# Mutating a nanobody against a Thermoprotei VapC toxin

The target is a VapC family toxin of a type II toxin-antitoxin system from Thermoprotei: MKVIDASVLAAFIRKEPGWERLVVFVKLCTTIDLAVKEVLNTIWRDYSVRKTISIDQAVRLREILLSMIGINVLIEPEGKYISKGFEIALKTGTTVYDALYIALAAEKNLPLITLDEKQAKASEDVGVKAIIPSV

The starting nanobody (VHH) is: DVQLVESGGGLVQPGGSLRLSCAASESIFRSDIMAWYRQGPGEQRELVAVIITGGAALYADSVKGRFTISRDNAKNMVYLLMSNLRPEDTAVYYCNRNGEGPWGQGTQVTVSS

Co-folded model of the target and the binder:
Amino acid sequence: MKVIDASVLAAFIRKEPGWERLVVFVKLCTTIDLAVKEVLNTIWRDYSVRKTISIDQAVRLREILLSMIGINVLIEPEGKYISKGFEIALKTGTTVYDALYIALAAEKNLPLITLDEKQAKASEDVGVKAIIPSV
Amino acid sequence: DVQLVESGGGLVQPGGSLRLSCAASESIFRSDIMAWYRQGPGEQRELVAVIITGGAALYADSVKGRFTISRDNAKNMVYLLMSNLRPEDTAVYYCNRNGEGPWGQGTQVTVSS
């Protein structure tokens, strides 16, 4: 069991460069419900802003994401981690949004998997093991 | 340990088709991410396709539109239908569960003009 943040889930779903190495990390993982919103918002930007996908492709990516929830990816309510996340954000200088993933990992005593180097550094600074998958 | 046995490889001309099969020694669960990888001569193993829960599939760009991954959990089988084959598809093809080892022997696909 490990914690993933939205960067991992988005990269796998959207086939970002290196997505092939994420298969092992999106099996039997947990995250907060914020991750679902962040991935959906990234898909929305691909359609609405970047214009790199069609509406049908955006709908398909949403369906892939939702098919993984509760099976491959277990969702924790972000509200349980608000106070700890705020403390972590103050200590590390990261956003509260990013700190929520670190708070989940700290509470569960699990490693945090992320593609974001700043996120990984913030995680390590508060004693949470971070893993950046090789891409 | 689950064992995966690949079959269906062979020699085929460019533009041809092959269907690869993968038999799993243990049950394939709905939560398993099944995949095909390949390794060409002197190359590193690369992901070709994955199939996740609900039958959704993701493909490497090099094979998109030509290859189709499928799974039959009741039969513990995974398939790769390859069409419009090209010489660069020549490789040993491996079935995989969840991106983890152990790896099987693979099945050789050779596309030769």

The site is mostly helical. Target F12, W19, V23, V24, V26, I64, M68 and I71 provide hydrophobic surface, interspersed with charged K15, E20, K27 and R60. The binder's CDR1 meets target V23, V26 and N72, its CDR2 reaches from target K15 and W19 to I71, and its CDR3 meets target V24 and K27. Framework residues add further contacts. Numbering is sequential along each chain and follows no antibody scheme.

All structures and outcomes are computed rather than measured, so every binding effect is a prediction. Each step mutates the template, the best design so far.

## 1. A56->I

A56->I, in CDR2, scores about level with the starting design. Alanine only grazes target I64, whereas isoleucine packs against it. The backbone hydrogen bond from binder A57 to target R60 is lost, which may offset the added packing. The template keeps A56.

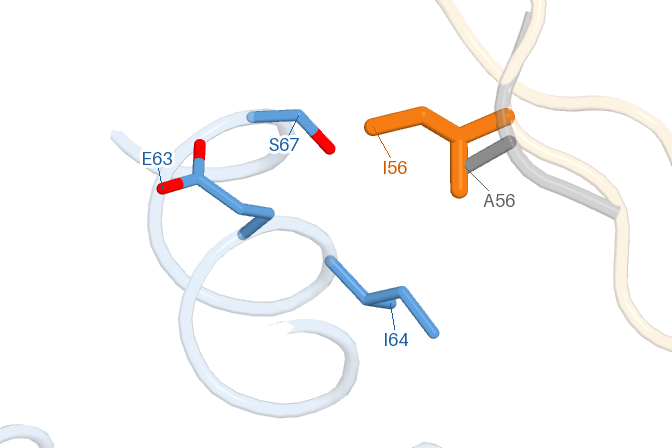
A56->I beside target E63, I64 and S67, with the old side chain gray, the new one orange and target residues blue. Only one of the repeated predictions is pictured each time, with dashes for its possible hydrogen bonds; the discussion ignores those that don't recur across predictions.

## 2. I33->G + A57->L + N98->S

I33->G + A57->L + N98->S gives a far poorer predicted binder and is dropped. In the template, I33 (CDR1) rests on target V23 and V26, the A57 backbone (CDR2) bonds to target R60, and N98 (CDR3) lies against target K27. The variant cannot be placed reliably, so its contacts are unknown. Removing the I33 side chain plausibly costs hydrophobic packing, but the three effects cannot be separated.

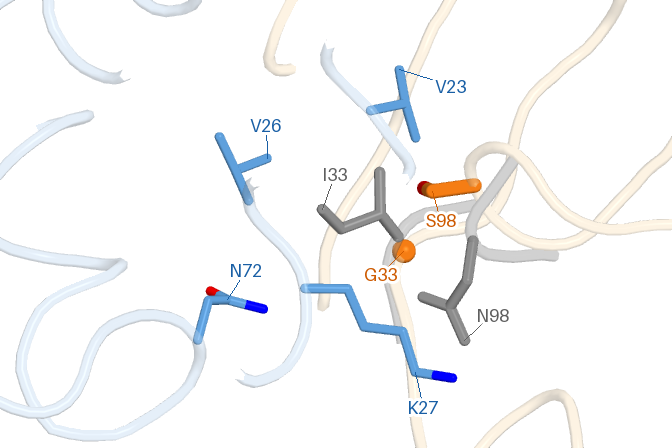
N98->S and I33->G, overlaid on the template's pose, with target V23, V26, K27 and N72.

## 3. Y59->F + N98->R

Y59->F + N98->R scores far below the template and is discarded. Binder Y59, in CDR2, bonds to target K15 through its backbone, which phenylalanine could also do. Arginine at 98 would bring positive charge near target K27. Repulsion is possible, but the variant has no dependable pose to support that reading.

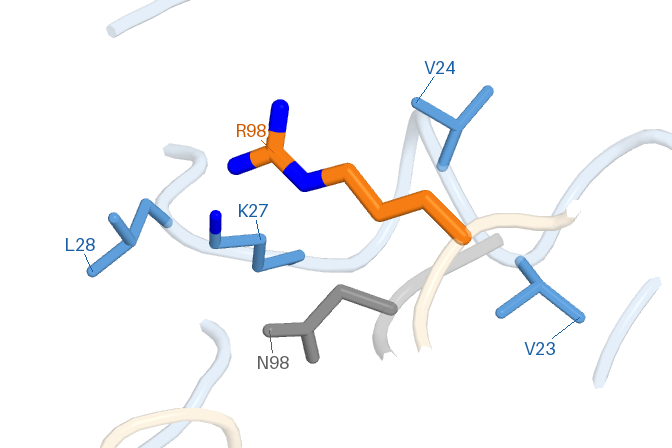
N98->R, overlaid on the template's pose, with target V23, V24, K27 and L28.

## 4. S31->A

S31->A roughly matches the template in silico. This CDR1 position hydrogen-bonds to target N72 through its backbone both before and after, suggesting that the serine hydroxyl contributes little. The template is unchanged.

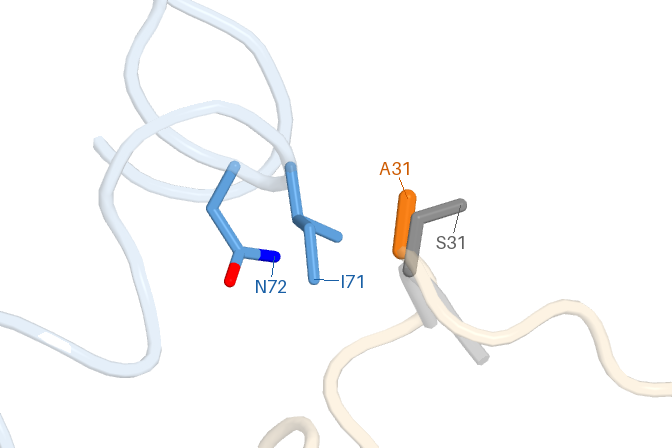
S31->A beside target I71 and N72.

## 5. A57->N

With A57->N alone, the design underperforms badly in silico, so A57 stays. Its backbone bonds to target R60, while the asparagine variant has no convincing binding orientation. The larger, polar side chain may crowd the site or alter CDR2, though the contacts do not establish a cause.

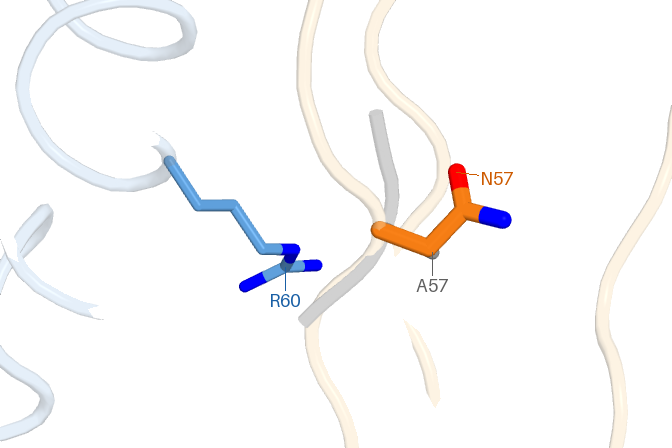
A57->N, overlaid on the template's pose, with target R60.

## 6. A56->L

A56->L yields a better predicted binder and becomes the template. Leucine packs against target E63 and I64, where alanine hardly reaches. Binder I33, I52 and T53 also gain contacts with target N72, I64 and S67, respectively. Since isoleucine brings no gain here, shape seems to matter alongside hydrophobicity: leucine branches farther from the backbone and may fit the helix better.

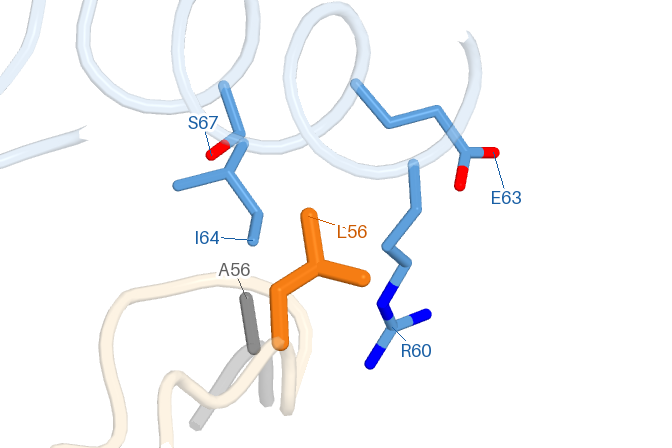
A56->L with target R60, E63, I64 and S67.

## 7. R30->I + S31->Q

The CDR1 pair R30->I + S31->Q scores above the template, and both mutations carry forward. Binder R30 only brushes target I71, and I30 makes no stable contact. Q31 retains the backbone bond to target N72. Elsewhere, framework Y37 gains packing against target E20. The local contacts do not explain the improvement, and neither mutation can be credited alone.

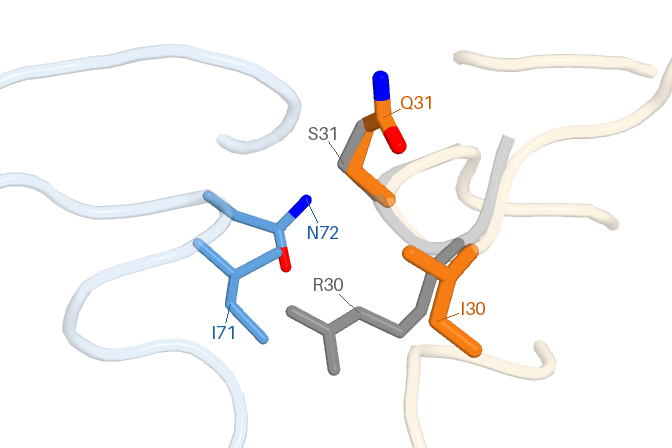
S31->Q and R30->I near target I71 and N72.

## 8. I33->Y

I33->Y scores far below the template, which keeps isoleucine. That side chain now sits against target V23, V26 and K27. Tyrosine leaves the complex without a trustworthy pose, perhaps because its bulky ring cannot fit a space suited to a compact aliphatic group.

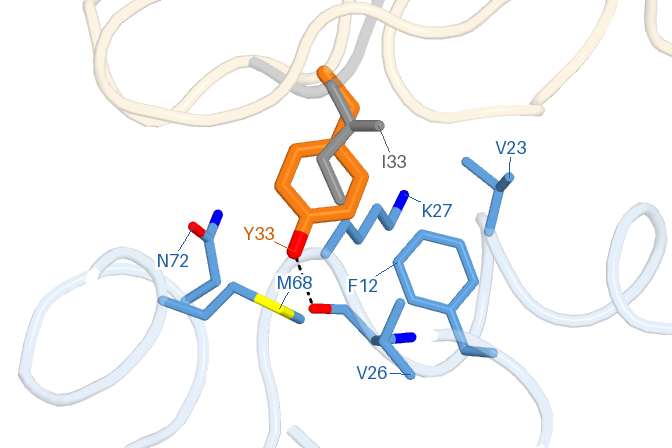
I33->Y among target F12, V23, V26, K27, M68 and N72.

## 9. Q31->A + N98->D

Q31->A + N98->D is a much poorer predicted binder and is not retained. Binder A31 preserves the backbone bond to target N72, and D98 adds a salt bridge to its packing against target K27. Binder V50 also gains contact with target W19. However, binder I33 loses target V23, and Y37 loses both its packing and its hydrogen bond with target E20. These losses may outweigh the new charge pair.

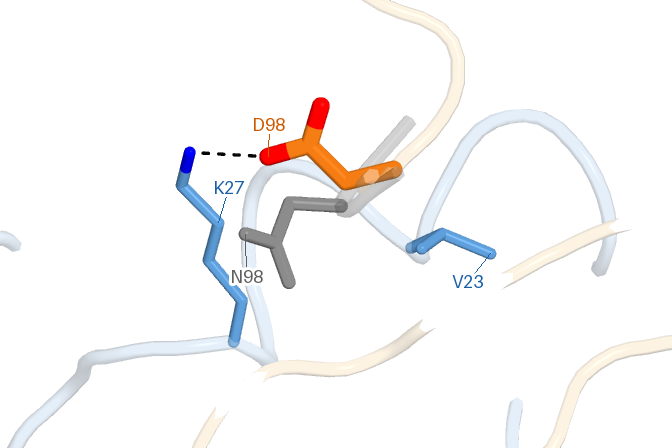
N98->D beside target V23 and K27.

## 10. F29->S + I52->F + T53->G

F29->S + I52->F + T53->G outperforms the template in silico and replaces it. In CDR2, F52 keeps isoleucine's contacts with target I64 and M68 and also reaches target F12. Glycine at 53 gives up contact with target I71, which binder I30 and Q31 now pack against, with Q31 also bonding to its backbone. Position 29, in CDR1, has no lasting contact in either form. The aromatic ring may fill the hydrophobic patch better while glycine makes room for CDR1, but no mutation is tested separately.

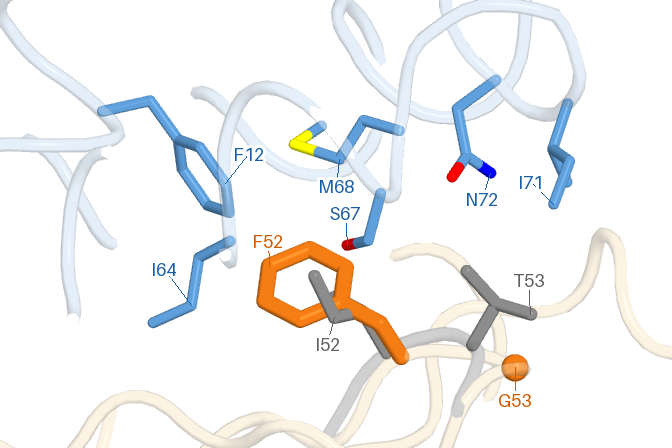
I52->F and T53->G with target F12, I64, S67, M68, I71 and N72.

## 11. L56->Q + A57->W + N98->Y

L56->Q + A57->W + N98->Y scores far below the new template and is set aside. Binder Q56 retains packing with target E63 and I64, adds S67 and bonds to R60, which binder W57 also leans against. Y98 contacts target V23 and K27 but lacks N98's backbone bond to target V24. Binder Y37 also disengages from target E20. The added contacts apparently fail to compensate.

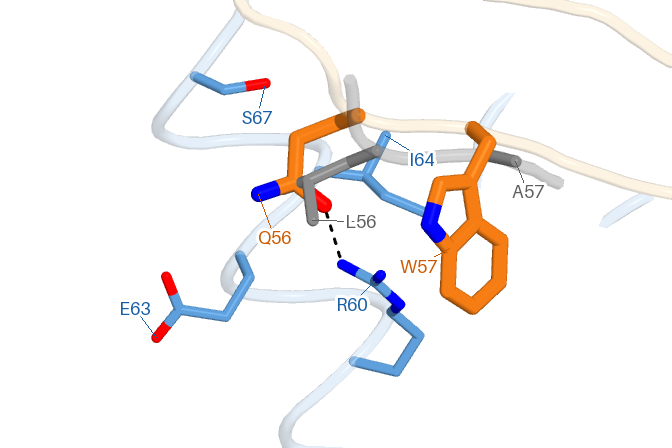
L56->Q and A57->W with target R60, E63, I64 and S67.

## 12. V50->I + N98->D + E100->D

V50->I + N98->D + E100->D underperforms by a wide margin in silico, leaving the template in place. In CDR2, I50 packs against target F12, which valine scarcely meets, and both aspartates form salt bridges with target K27. Yet position 98 loses its backbone bond to target V24, and the shorter D100 loses glutamate's packing on target V24 and K27. Binder Q31 and I33 also shed contacts. Charge pairing seems a poor substitute for close fit here.

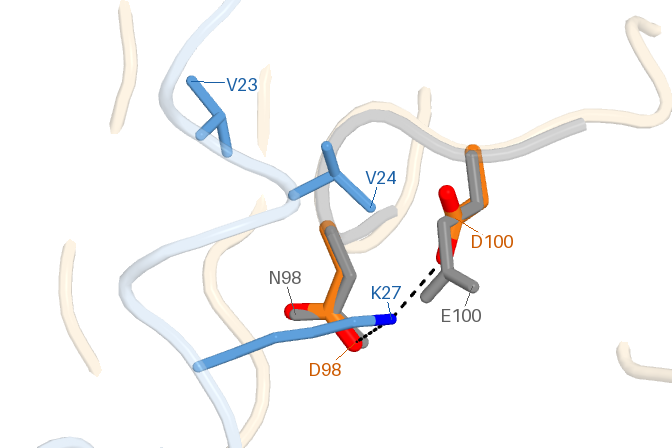
N98->D and E100->D beside target V23, V24 and K27.

## 13. I33->M + Y59->D + N98->L

I33->M + Y59->D + N98->L makes a far poorer predicted binder and is dropped. Binder D59 keeps the backbone bond to target K15 and adds a salt bridge, while binder K64 no longer sits close to that like charge. Against this, M33 loses target V23, and L98 contacts that valine in place of target V24 and K27. Binder Y37 again loses target E20. The more favorable charges appear insufficient to offset these shifts.

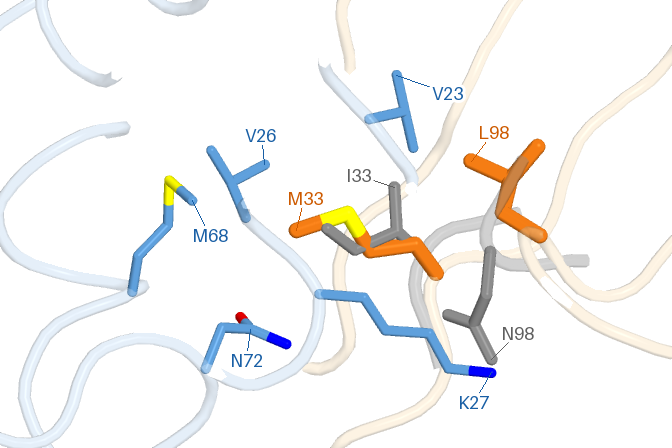
I33->M and N98->L with target V23, V26, K27, M68 and N72.

## 14. I30->R + Q31->K + N98->L

I30->R + Q31->K + N98->L scores far below the template, which stands. Binder R30 makes only marginal contact with target I71. K31 keeps its packing there and its backbone bond to target N72, but loses the bond to the I71 backbone. L98 again trades target V24 and K27 for V23. Binder I33 loses target V23 and V26, and Y37 loses its bond to target E20, so the penalty may have several sources.

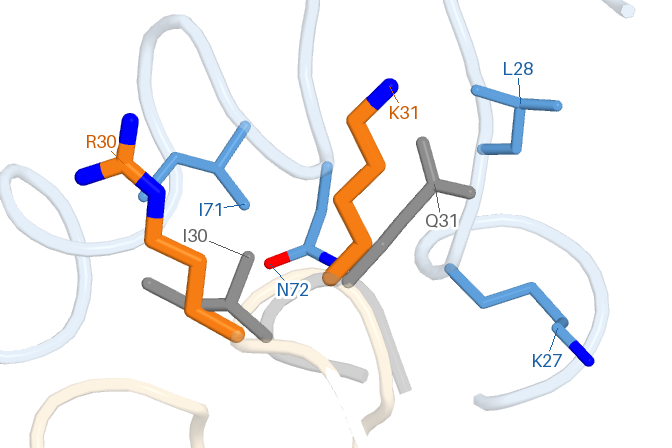
Q31->K and I30->R with target K27, L28, I71 and N72.

## 15. L56->P + L58->N + Y59->F

The CDR2 combination L56->P + L58->N + Y59->F underperforms in silico and is not kept. Binder P56 holds target I64 but exchanges E63 for S67, and F59 preserves the backbone bond to target K15. N58 bonds to the target I13 backbone and contacts K15 and I64, giving up leucine's packing on F12 and W19. Binder V50 gains target W19, while Y37 loses packing on target E20. Poorer coverage of the aromatic residues by position 58 is one plausible cost.

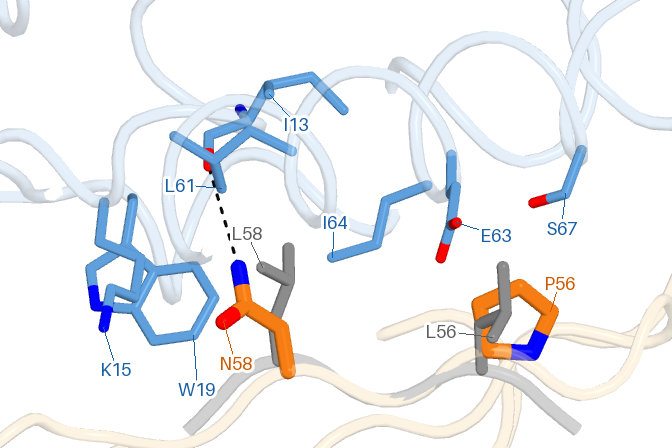
L58->N and L56->P with target I13, K15, W19, L61, E63, I64 and S67.

## The resulting design and what the target favors

The best design comes from step 10 and carries F29->S + R30->I + S31->Q + I52->F + T53->G + A56->L. It scores far above the start and has a confidently modeled interface.

Its sequence is: DVQLVESGGGLVQPGGSLRLSCAASESISIQDIMAWYRQGPGEQRELVAVIFGGGLALYADSVKGRFTISRDNAKNMVYLLMSNLRPEDTAVYYCNRNGEGPWGQGTQVTVSS

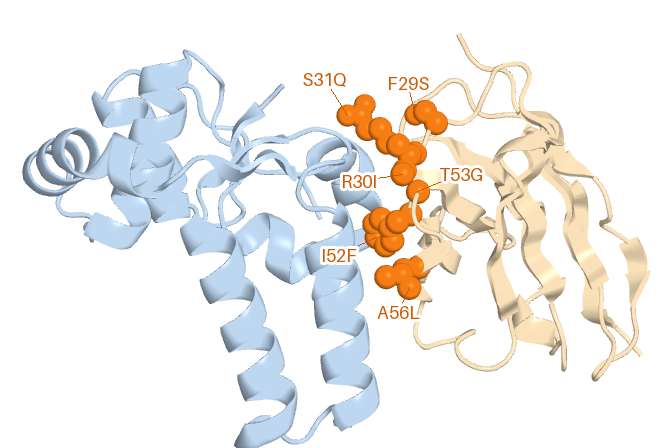
The final complex, with the target pale blue, the binder pale orange and side chains that differ from the start as orange spheres.

The predictions favor well-fitted hydrophobic side chains: binder L56 against target E63 and I64, F52 against target F12, I64 and M68, L58 against target F12, W19 and I64, and I33 against target V23 and V26. Binder I30 covers target I71, and framework L47 covers target W19 and E20.

Around this packing, they favor hydrogen bonds involving backbone atoms, from binder Q31 to target I71 and N72, Y37 to target E20, Y59 to target K15, and N98 to target V24. Acidic binder D61 and E100 pair with target K15 and K27, respectively.

They disfavor tyrosine at binder position 33 and asparagine at 57, where small alanine appears safest. Every variant replacing N98 scores far lower, although each also carries other mutations. Extra salt bridges bring no predicted net gain when existing packing and hydrogen bonds are lost alongside them.